Mutating a minibinder against a DUF4440 protein

The target is a DUF4440 domain-containing protein from Pseudomonas cremoricolorata.

Target sequence: MDTDIKRQLLNLERELLQPQTRRDPRKLDQLLADTFIEFTASGSTCNKPQAINALHSETPNERILENFHLQVLTPDVAVATYRCVQRDEHGAMVTSLRSSVWRLGVVGWQMVFHQGTRVDR

Starting binder sequence: MSESSSEEELEELELQIRNLEQQLELLRRAERRLEAGGAADGDRAELEDVRFAIRLVRPIMRLIRRQRRELRARIAAQ

Structure prediction before any mutation:
Amino acid sequence: MDTDIKRQLLNLERELLQPQTRRDPRKLDQLLADTFIEFTASGSTCNKPQAINALHSETPNERILENFHLQVLTPDVAVATYRCVQRDEHGAMVTSLRSSVWRLGVVGWQMVFHQGTRVDR
Amino acid sequence: MSESSSEEELEELELQIRNLEQQLELLRRAERRLEAGGAADGDRAELEDVRFAIRLVRPIMRLIRRQRRELRARIAAQ
């Protein structure tokens, strides 16, 4: 297992959860691949422009990443899974299981796929 | 605040797997629709994006199913 890749991608996943990054189109443009596709927790899909637009007007929210796992498929492709805990606008706990695919290109690692499933009780 | 039980964790993974299967079905329906409509350049680009997403779901499903298999084994050993 490549511990350096795991640390790099854990840090990038944490960065994408920060409100400052989620509201910053320049950082999102660097971290998301042009081919980026997301399955939202509500069951819809978003491409890169749609995701950036949605995040621009998002209310800031603290998100905590837990149970990070990484599987390196090739030197340039990795799959990450983790548990995300956050609070909604009413203060209720929202928990989701997340998965992402990352690809290494000339500008660094970029996320090409993200998916979330709500699992809160 | 108690920690999650292994059975609760298994239930969560099952939900994630079902959600991914449903999303994969939606992608396959979109693929079929775009293949049938196939004349416009915008449709071709969208078709390639949908096909790429379908290919990415497979390794995710393998990883999560492995996590489920390992958890089931841990529960059975208790």
């Amino acid at each position: 297992m490549d511990t350096d890749i795991k640390r790099q991608l854990l840090n990038l996943e944490r960065e994408l959860l920060q409100p400052q990054t989620r509201r910053d189109p320049r950082k999102l443009d660097q971290l998301l691949a042009d081919t980026f596709i997301e399955f939202t927790a509500s069951g819809s899909t978003c491409n890169k422009p749609q995701a950036i637009n949605a995040l621009h007007s998002e209310t800031p929210n603290e998100r905590i990443l837990e149970n990070f796992h990484l599987q390196v498929l090739t030197p340039d492709v990795a799959v990450a899974t983790y548990r995300c805990v956050q609070r909604d606008e009413h203060g209720a706990m929202v928990t989701s299981l997340r998965s992402s695919v990352w690809r290494l290109g000339v500008v660094g690692w970029q996320m090409v796929f993200h998916q979330g499933t709500r699992v809160d009780r | 605040m108690s920690e999650s039980s292994s059975e609760e964790e298994l239930e969560e993974l099952e939900l994630q797997i079902r959600n991914l299967e449903q999303q994969l079905e939606l992608l396959r329906r979109a693929e079929r629709r775009l293949e049938a409509g196939g004349a416009a350049d915008g449709d071709r680009a969208e078709l390639e994006d949908v096909r790429f997403a379908i290919r990415l779901v497979r390794p995710i499903m393998r990883l999560i199913r492995r996590q489920r298999r390992e958890l089931r084994a841990r529960i059975a050993a208790q």

All structures and effects on binding described here are computed, not measured.

Step 1. The binder mutation L63→E has a strongly negative predicted effect. In the starting design, which remains the parent, this helix 2 leucine rests against target Q71 and V79. The variant cannot be placed reliably on the target, perhaps because burying a charge beside valine is costly.

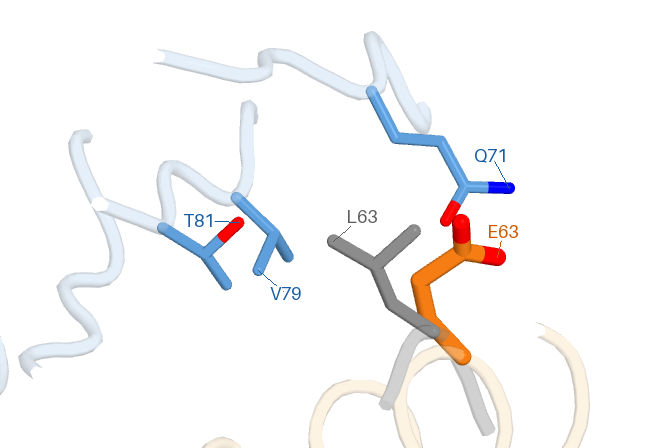
L63→E overlaid on the parent's pose, with the old side chain gray, the new one orange and target Q71, V79 and T81 blue. Here and below, any dashes link polar atoms that lie close in one sampled model; the discussion ignores those that don't recur across predictions.

Step 2. E8→D + Q23→F, both in helix 1, is far inferior by the score. The parent's E8 forms a salt bridge with target R121, while its Q23 touches target F39 and hydrogen-bonds to the backbone of T40. Aspartate has less reach and a phenylalanine side chain cannot make that hydrogen bond, but with no dependable pose, neither can be singled out.

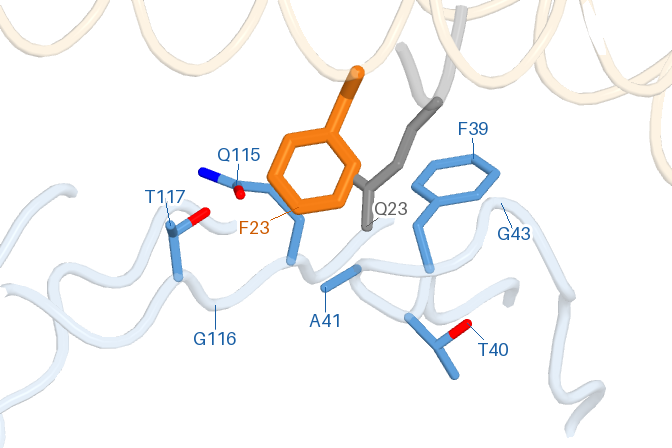
Q23→F near target F39, T40 and G43.

Step 3. For E12→D + A53→L + P59→A, the predicted effect is positive, and all three mutations carry forward. In helix 1, D12 stays against target V119 and switches its salt bridge from R83 to R121. In helix 2, L53 packs against target I37 and F113, where alanine only grazed I37, while A59 nearly loses touch with target L73. Elsewhere, binder E8 gains a backbone hydrogen bond with R121, and binder L15 reaches target T117. Fuller hydrophobic packing may help, though no mutation is tested alone.

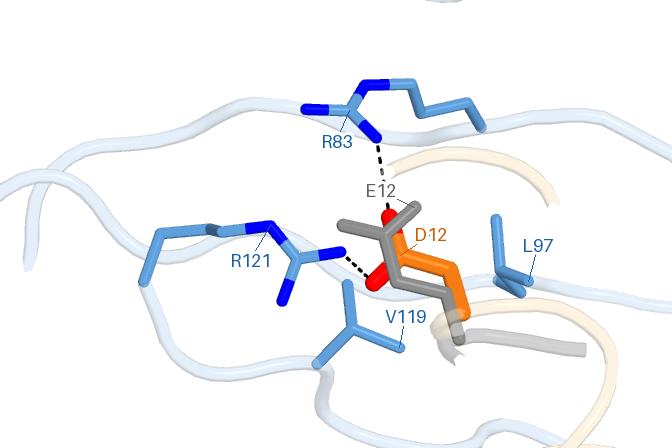
E12→D among target R83, L97, V119 and R121.

Step 4. Q16→N + L27→E is superior by the score and becomes the parent. Both sit in helix 1. N16 keeps the packing against target L97 and T117 and adds hydrogen bonds to Q115 and T117, suggesting that the shorter amide fits these polar partners. E27 still lies against target F39, which binder L53 and V57 now also meet. The gain comes despite binder N19 losing its hydrogen bond to Q115, and E8 its backbone bond with R121.

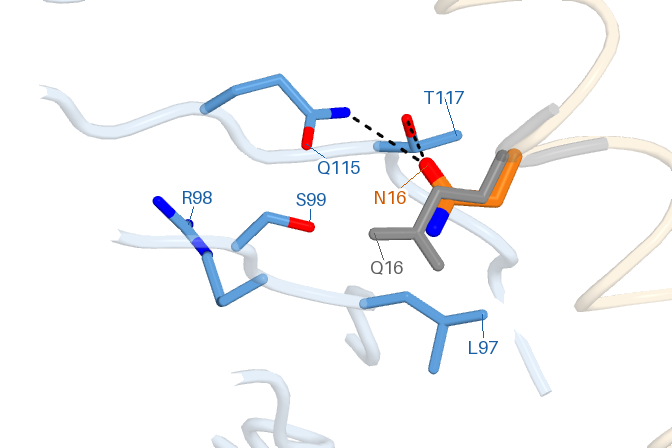
Q16→N beside target L97, Q115 and T117.

Step 5. With Q67→Y, the predicted effect is sharply negative. The helix 2 glutamine hydrogen-bonds to target T81, whereas the variant finds no convincing pose. A rigid ring probably cannot put its hydroxyl where the flexible amide sat.

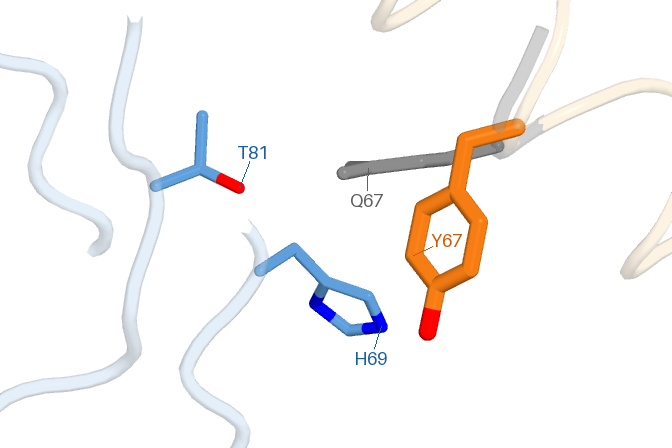
Q67→Y on the parent's pose, with target H69 and T81.

Step 6. By the score, N16→L is far inferior. Leucine retains the contact with target L97 but loses the packing against T117 and the hydrogen bonds to Q115 and T117. Because the side chains are similar in size, this lone mutation points to the value of the amide.

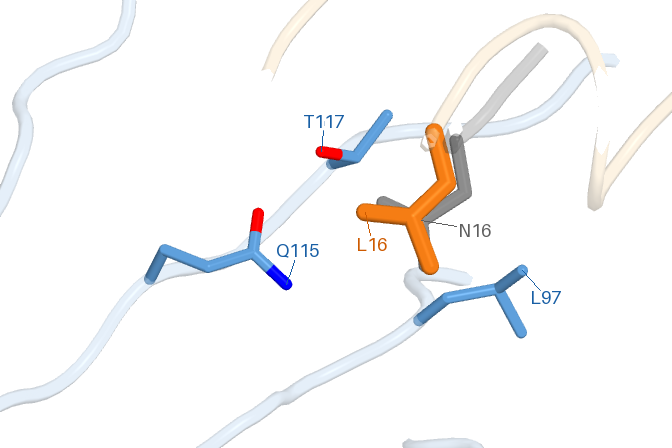
N16→L with target L97, Q115 and T117.

Step 7. D12→R + N16→D + N19→F has a large negative predicted effect. No trustworthy complex emerges, so the reasons are inferred: arginine reverses the charge facing target R121, aspartate lacks N16's hydrogen-bond donor, and phenylalanine cannot replace the hydrogen bond from helix 1's N19 to target T117.

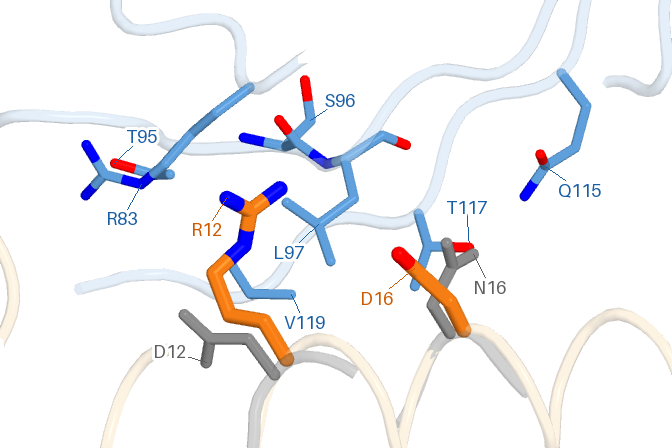
N16→D and D12→R on the parent's pose, near target R83, L97, Q115 and T117.

Step 8. E11→L + D12→L + E27→Y proves much inferior by the score. It strips helix 1 of the E11 and D12 carboxylates that pair with target R121 and adds bulk beside target F39. Lost charge pairing is a plausible cause, although the variant's placement is uncertain.

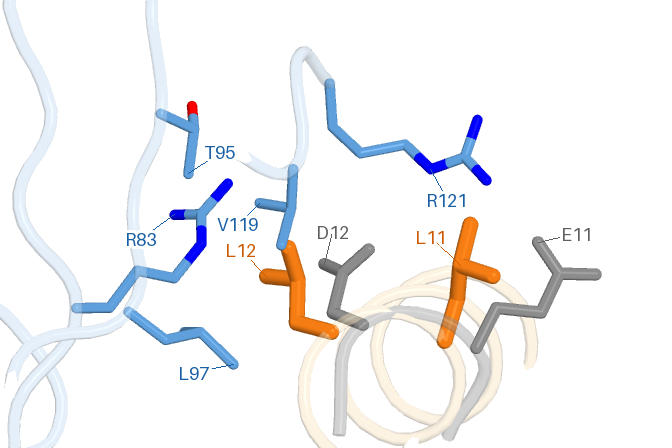
D12→L and E11→L on the parent's pose, near target L97, V119 and R121.

Step 9. The predicted effect of L13→K + L15→I + L56→Y is strongly negative. In the parent's helix 1, L13 only brushes target L97, and L15 covers target T117 and V119. In helix 2, L56 sits against target V101 and F113. Tyrosine might crowd that hydrophobic patch, but there is no reliable pose to check.

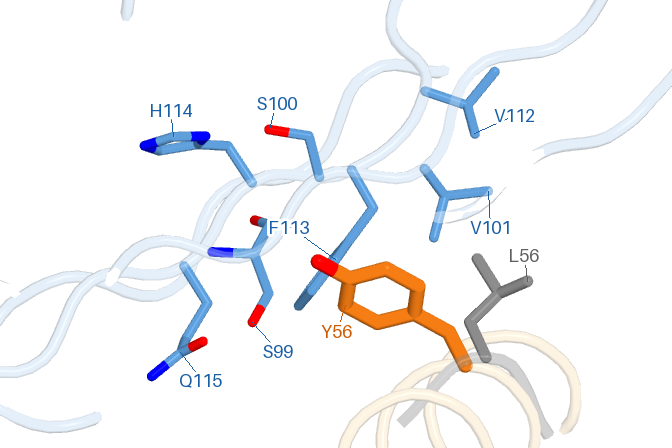
L56→Y on the parent's pose, near target V101, V112 and F113.

Step 10. L13→V + V57→M + Q67→T comes out far inferior by the score. Binder position 13 still skims target L97, and position 57 in helix 2 still meets target F39. The visible loss is the hydrogen bond to target T81, which threonine seems too short to reach, echoing step 5.

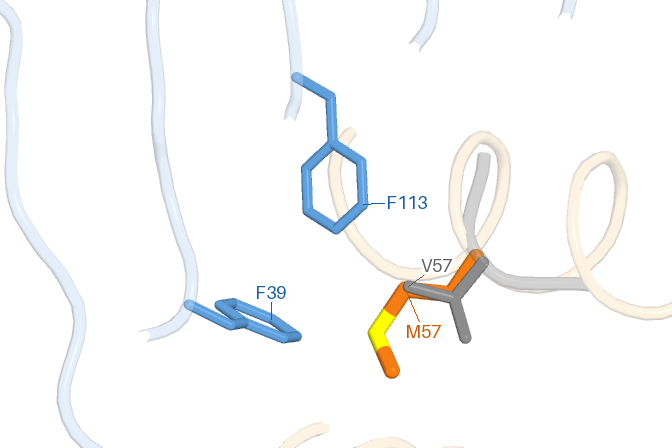
V57→M beside target F39 and F113.

Step 11. N16→M + Q23→H + V57→I gives a large negative predicted effect. H23 preserves the packing against target F39 and G43, I57 stays on F39, and binder D12 gains target L97. M16, like the earlier leucine, holds only L97, making the lost bonds to target Q115 and T117 the likeliest explanation.

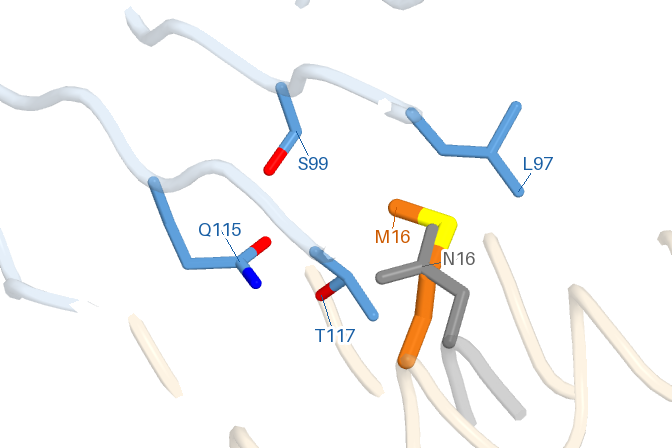
N16→M with target L97, S99, Q115 and T117.

Step 12. L56→N is greatly inferior by the score. A small polar amide replaces the leucine covering target V101 and F113, and the binder's position becomes uncertain. Asparagine probably suits this site poorly because these nonpolar side chains offer no hydrogen bonds to repay its loss of water.

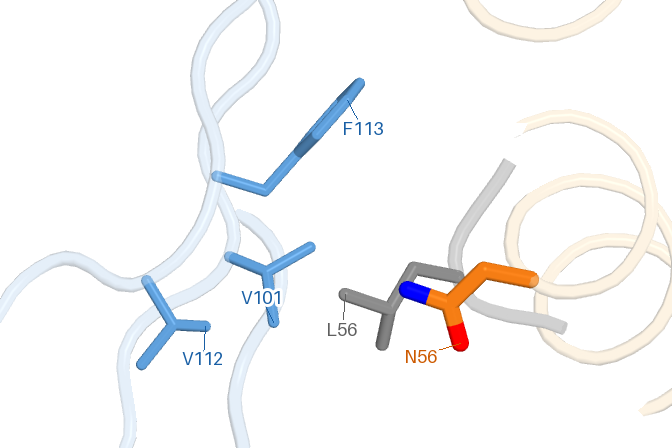
L56→N facing target V101, V112 and F113.

Step 13. L63→F has a positive predicted effect and is kept in the new parent. The ring preserves leucine's contacts with target Q71 and V79 and extends to H69, L70 and T81. A broad, uncharged side chain appears to cover this strand surface more fully, without the burial cost suspected for glutamate.

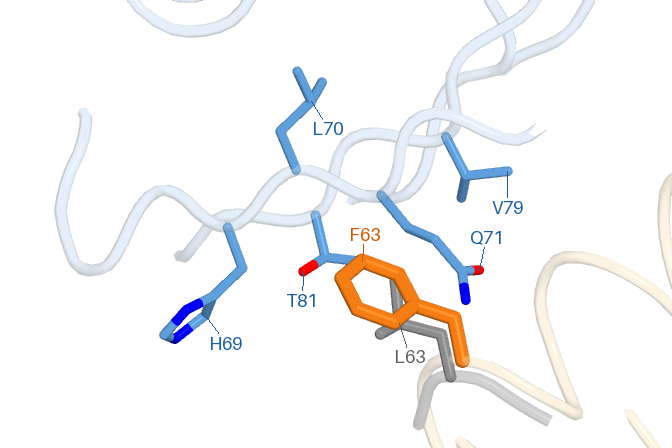
L63→F among target H69, L70, Q71, V79 and T81.

Step 14. E8→H + N16→Y + Q23→G is inferior by the score. H8 lets go of target R121, and G23 loses target G43 and scarcely reaches F39. Y16 trades the hydrogen bonds to target Q115 and T117 for bonds to S99 and the R98 backbone. Binder F52 and I60 gain packing, while L15, N19 and L53 lose some. The new contacts apparently do not offset the losses.

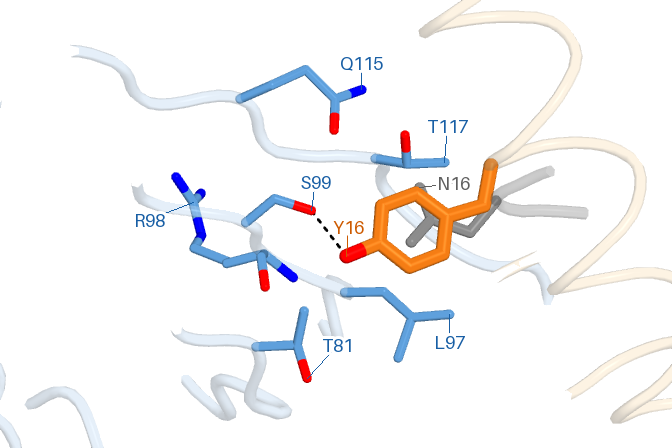
N16→Y near target L97, R98, S99, Q115 and T117.

Step 15. For N19→L + F63→A, the predicted effect is heavily negative. Leucine cannot supply N19's hydrogen bond to target T117, and alanine removes the ring lying over target Q71, V79 and their neighbours. Either loss could explain why no credible pose is found.

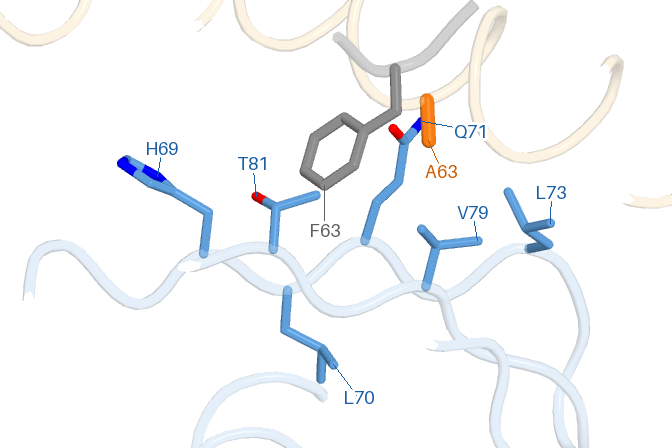
F63→A with target H69, Q71, V79 and T81.

Step 16. The score rates L56→W + I60→E far inferior. Both parent residues lie in helix 2 against target V101 and F113, with I60 also touching target S99. The variant's pose is unresolved, but extra bulk and a buried charge could each disrupt this patch.

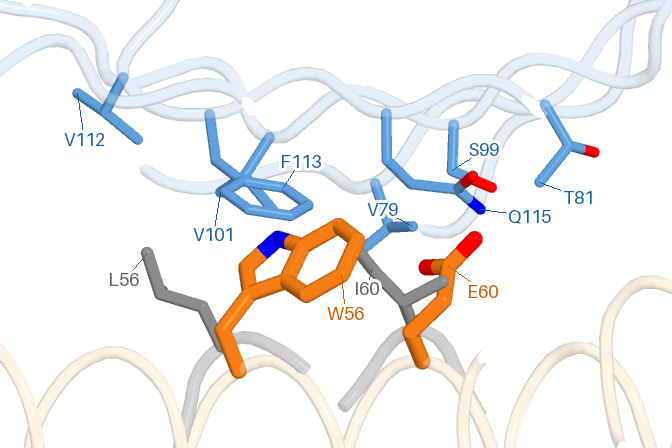
L56→W and I60→E on the parent's pose, near target S99, V101 and F113.

Step 17. E9→P + L15→M + L56→I has a roughly neutral predicted effect, so the parent stays. P9 meets target R121, where E9 only grazed target N67, and binder E8 gains a hydrogen bond to N67 and packing against N67 and R83. M15 keeps target V119 but loses T117, and I56 keeps target F113 but loses V101. These gains and losses may cancel.

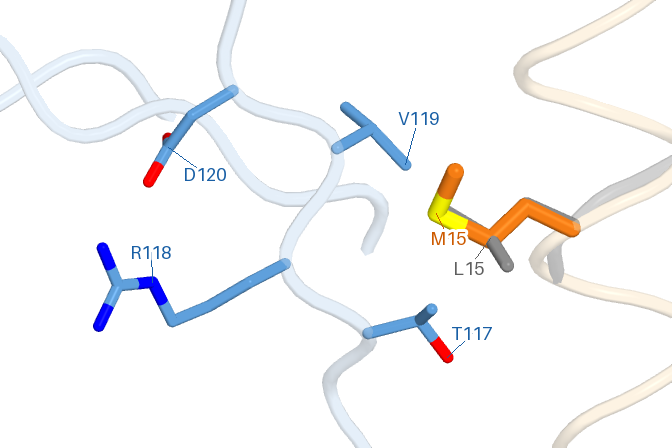
L15→M beside target T117, R118, V119 and D120.

The best design comes from step 13 and is far superior to the start by the score. It carries E12→D + Q16→N + L27→E + A53→L + P59→A + L63→F, and its interface is predicted with confidence.

Final sequence: MSESSSEEELEDLELNIRNLEQQLELERRAERRLEAGGAADGDRAELEDVRFLIRLVRAIMRFIRRQRRELRARIAAQ

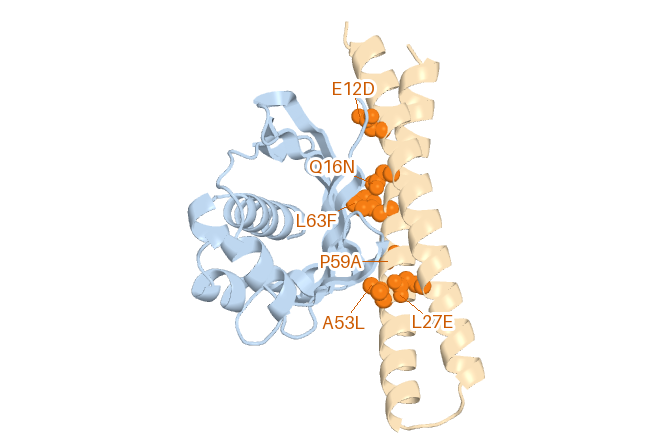
The final complex, with the target pale blue, the binder pale orange and side chains that differ from the start as orange spheres.

Against this target, the predictions favor a binder that combines well-placed polar groups with hydrophobic packing. On helix 1, they favor asparagine at position 16 for hydrogen bonds to target Q115 and T117. Evidence from combined mutations also supports an amide at 19 for T117 and an acid at 12 facing target R121. On helix 2, they favor aliphatic side chains at 53, 56, 57 and 60 over target I37, F39, V101 and F113, phenylalanine at 63 over target Q71 and V79, and glutamine at 67 reaching target T81. They disfavor nonpolar replacements at 16, a small polar residue at 56, an acid at 63 and loss of the amide at 67. Large rings at 56 and an acid at 60 also look risky, though neither is tested alone.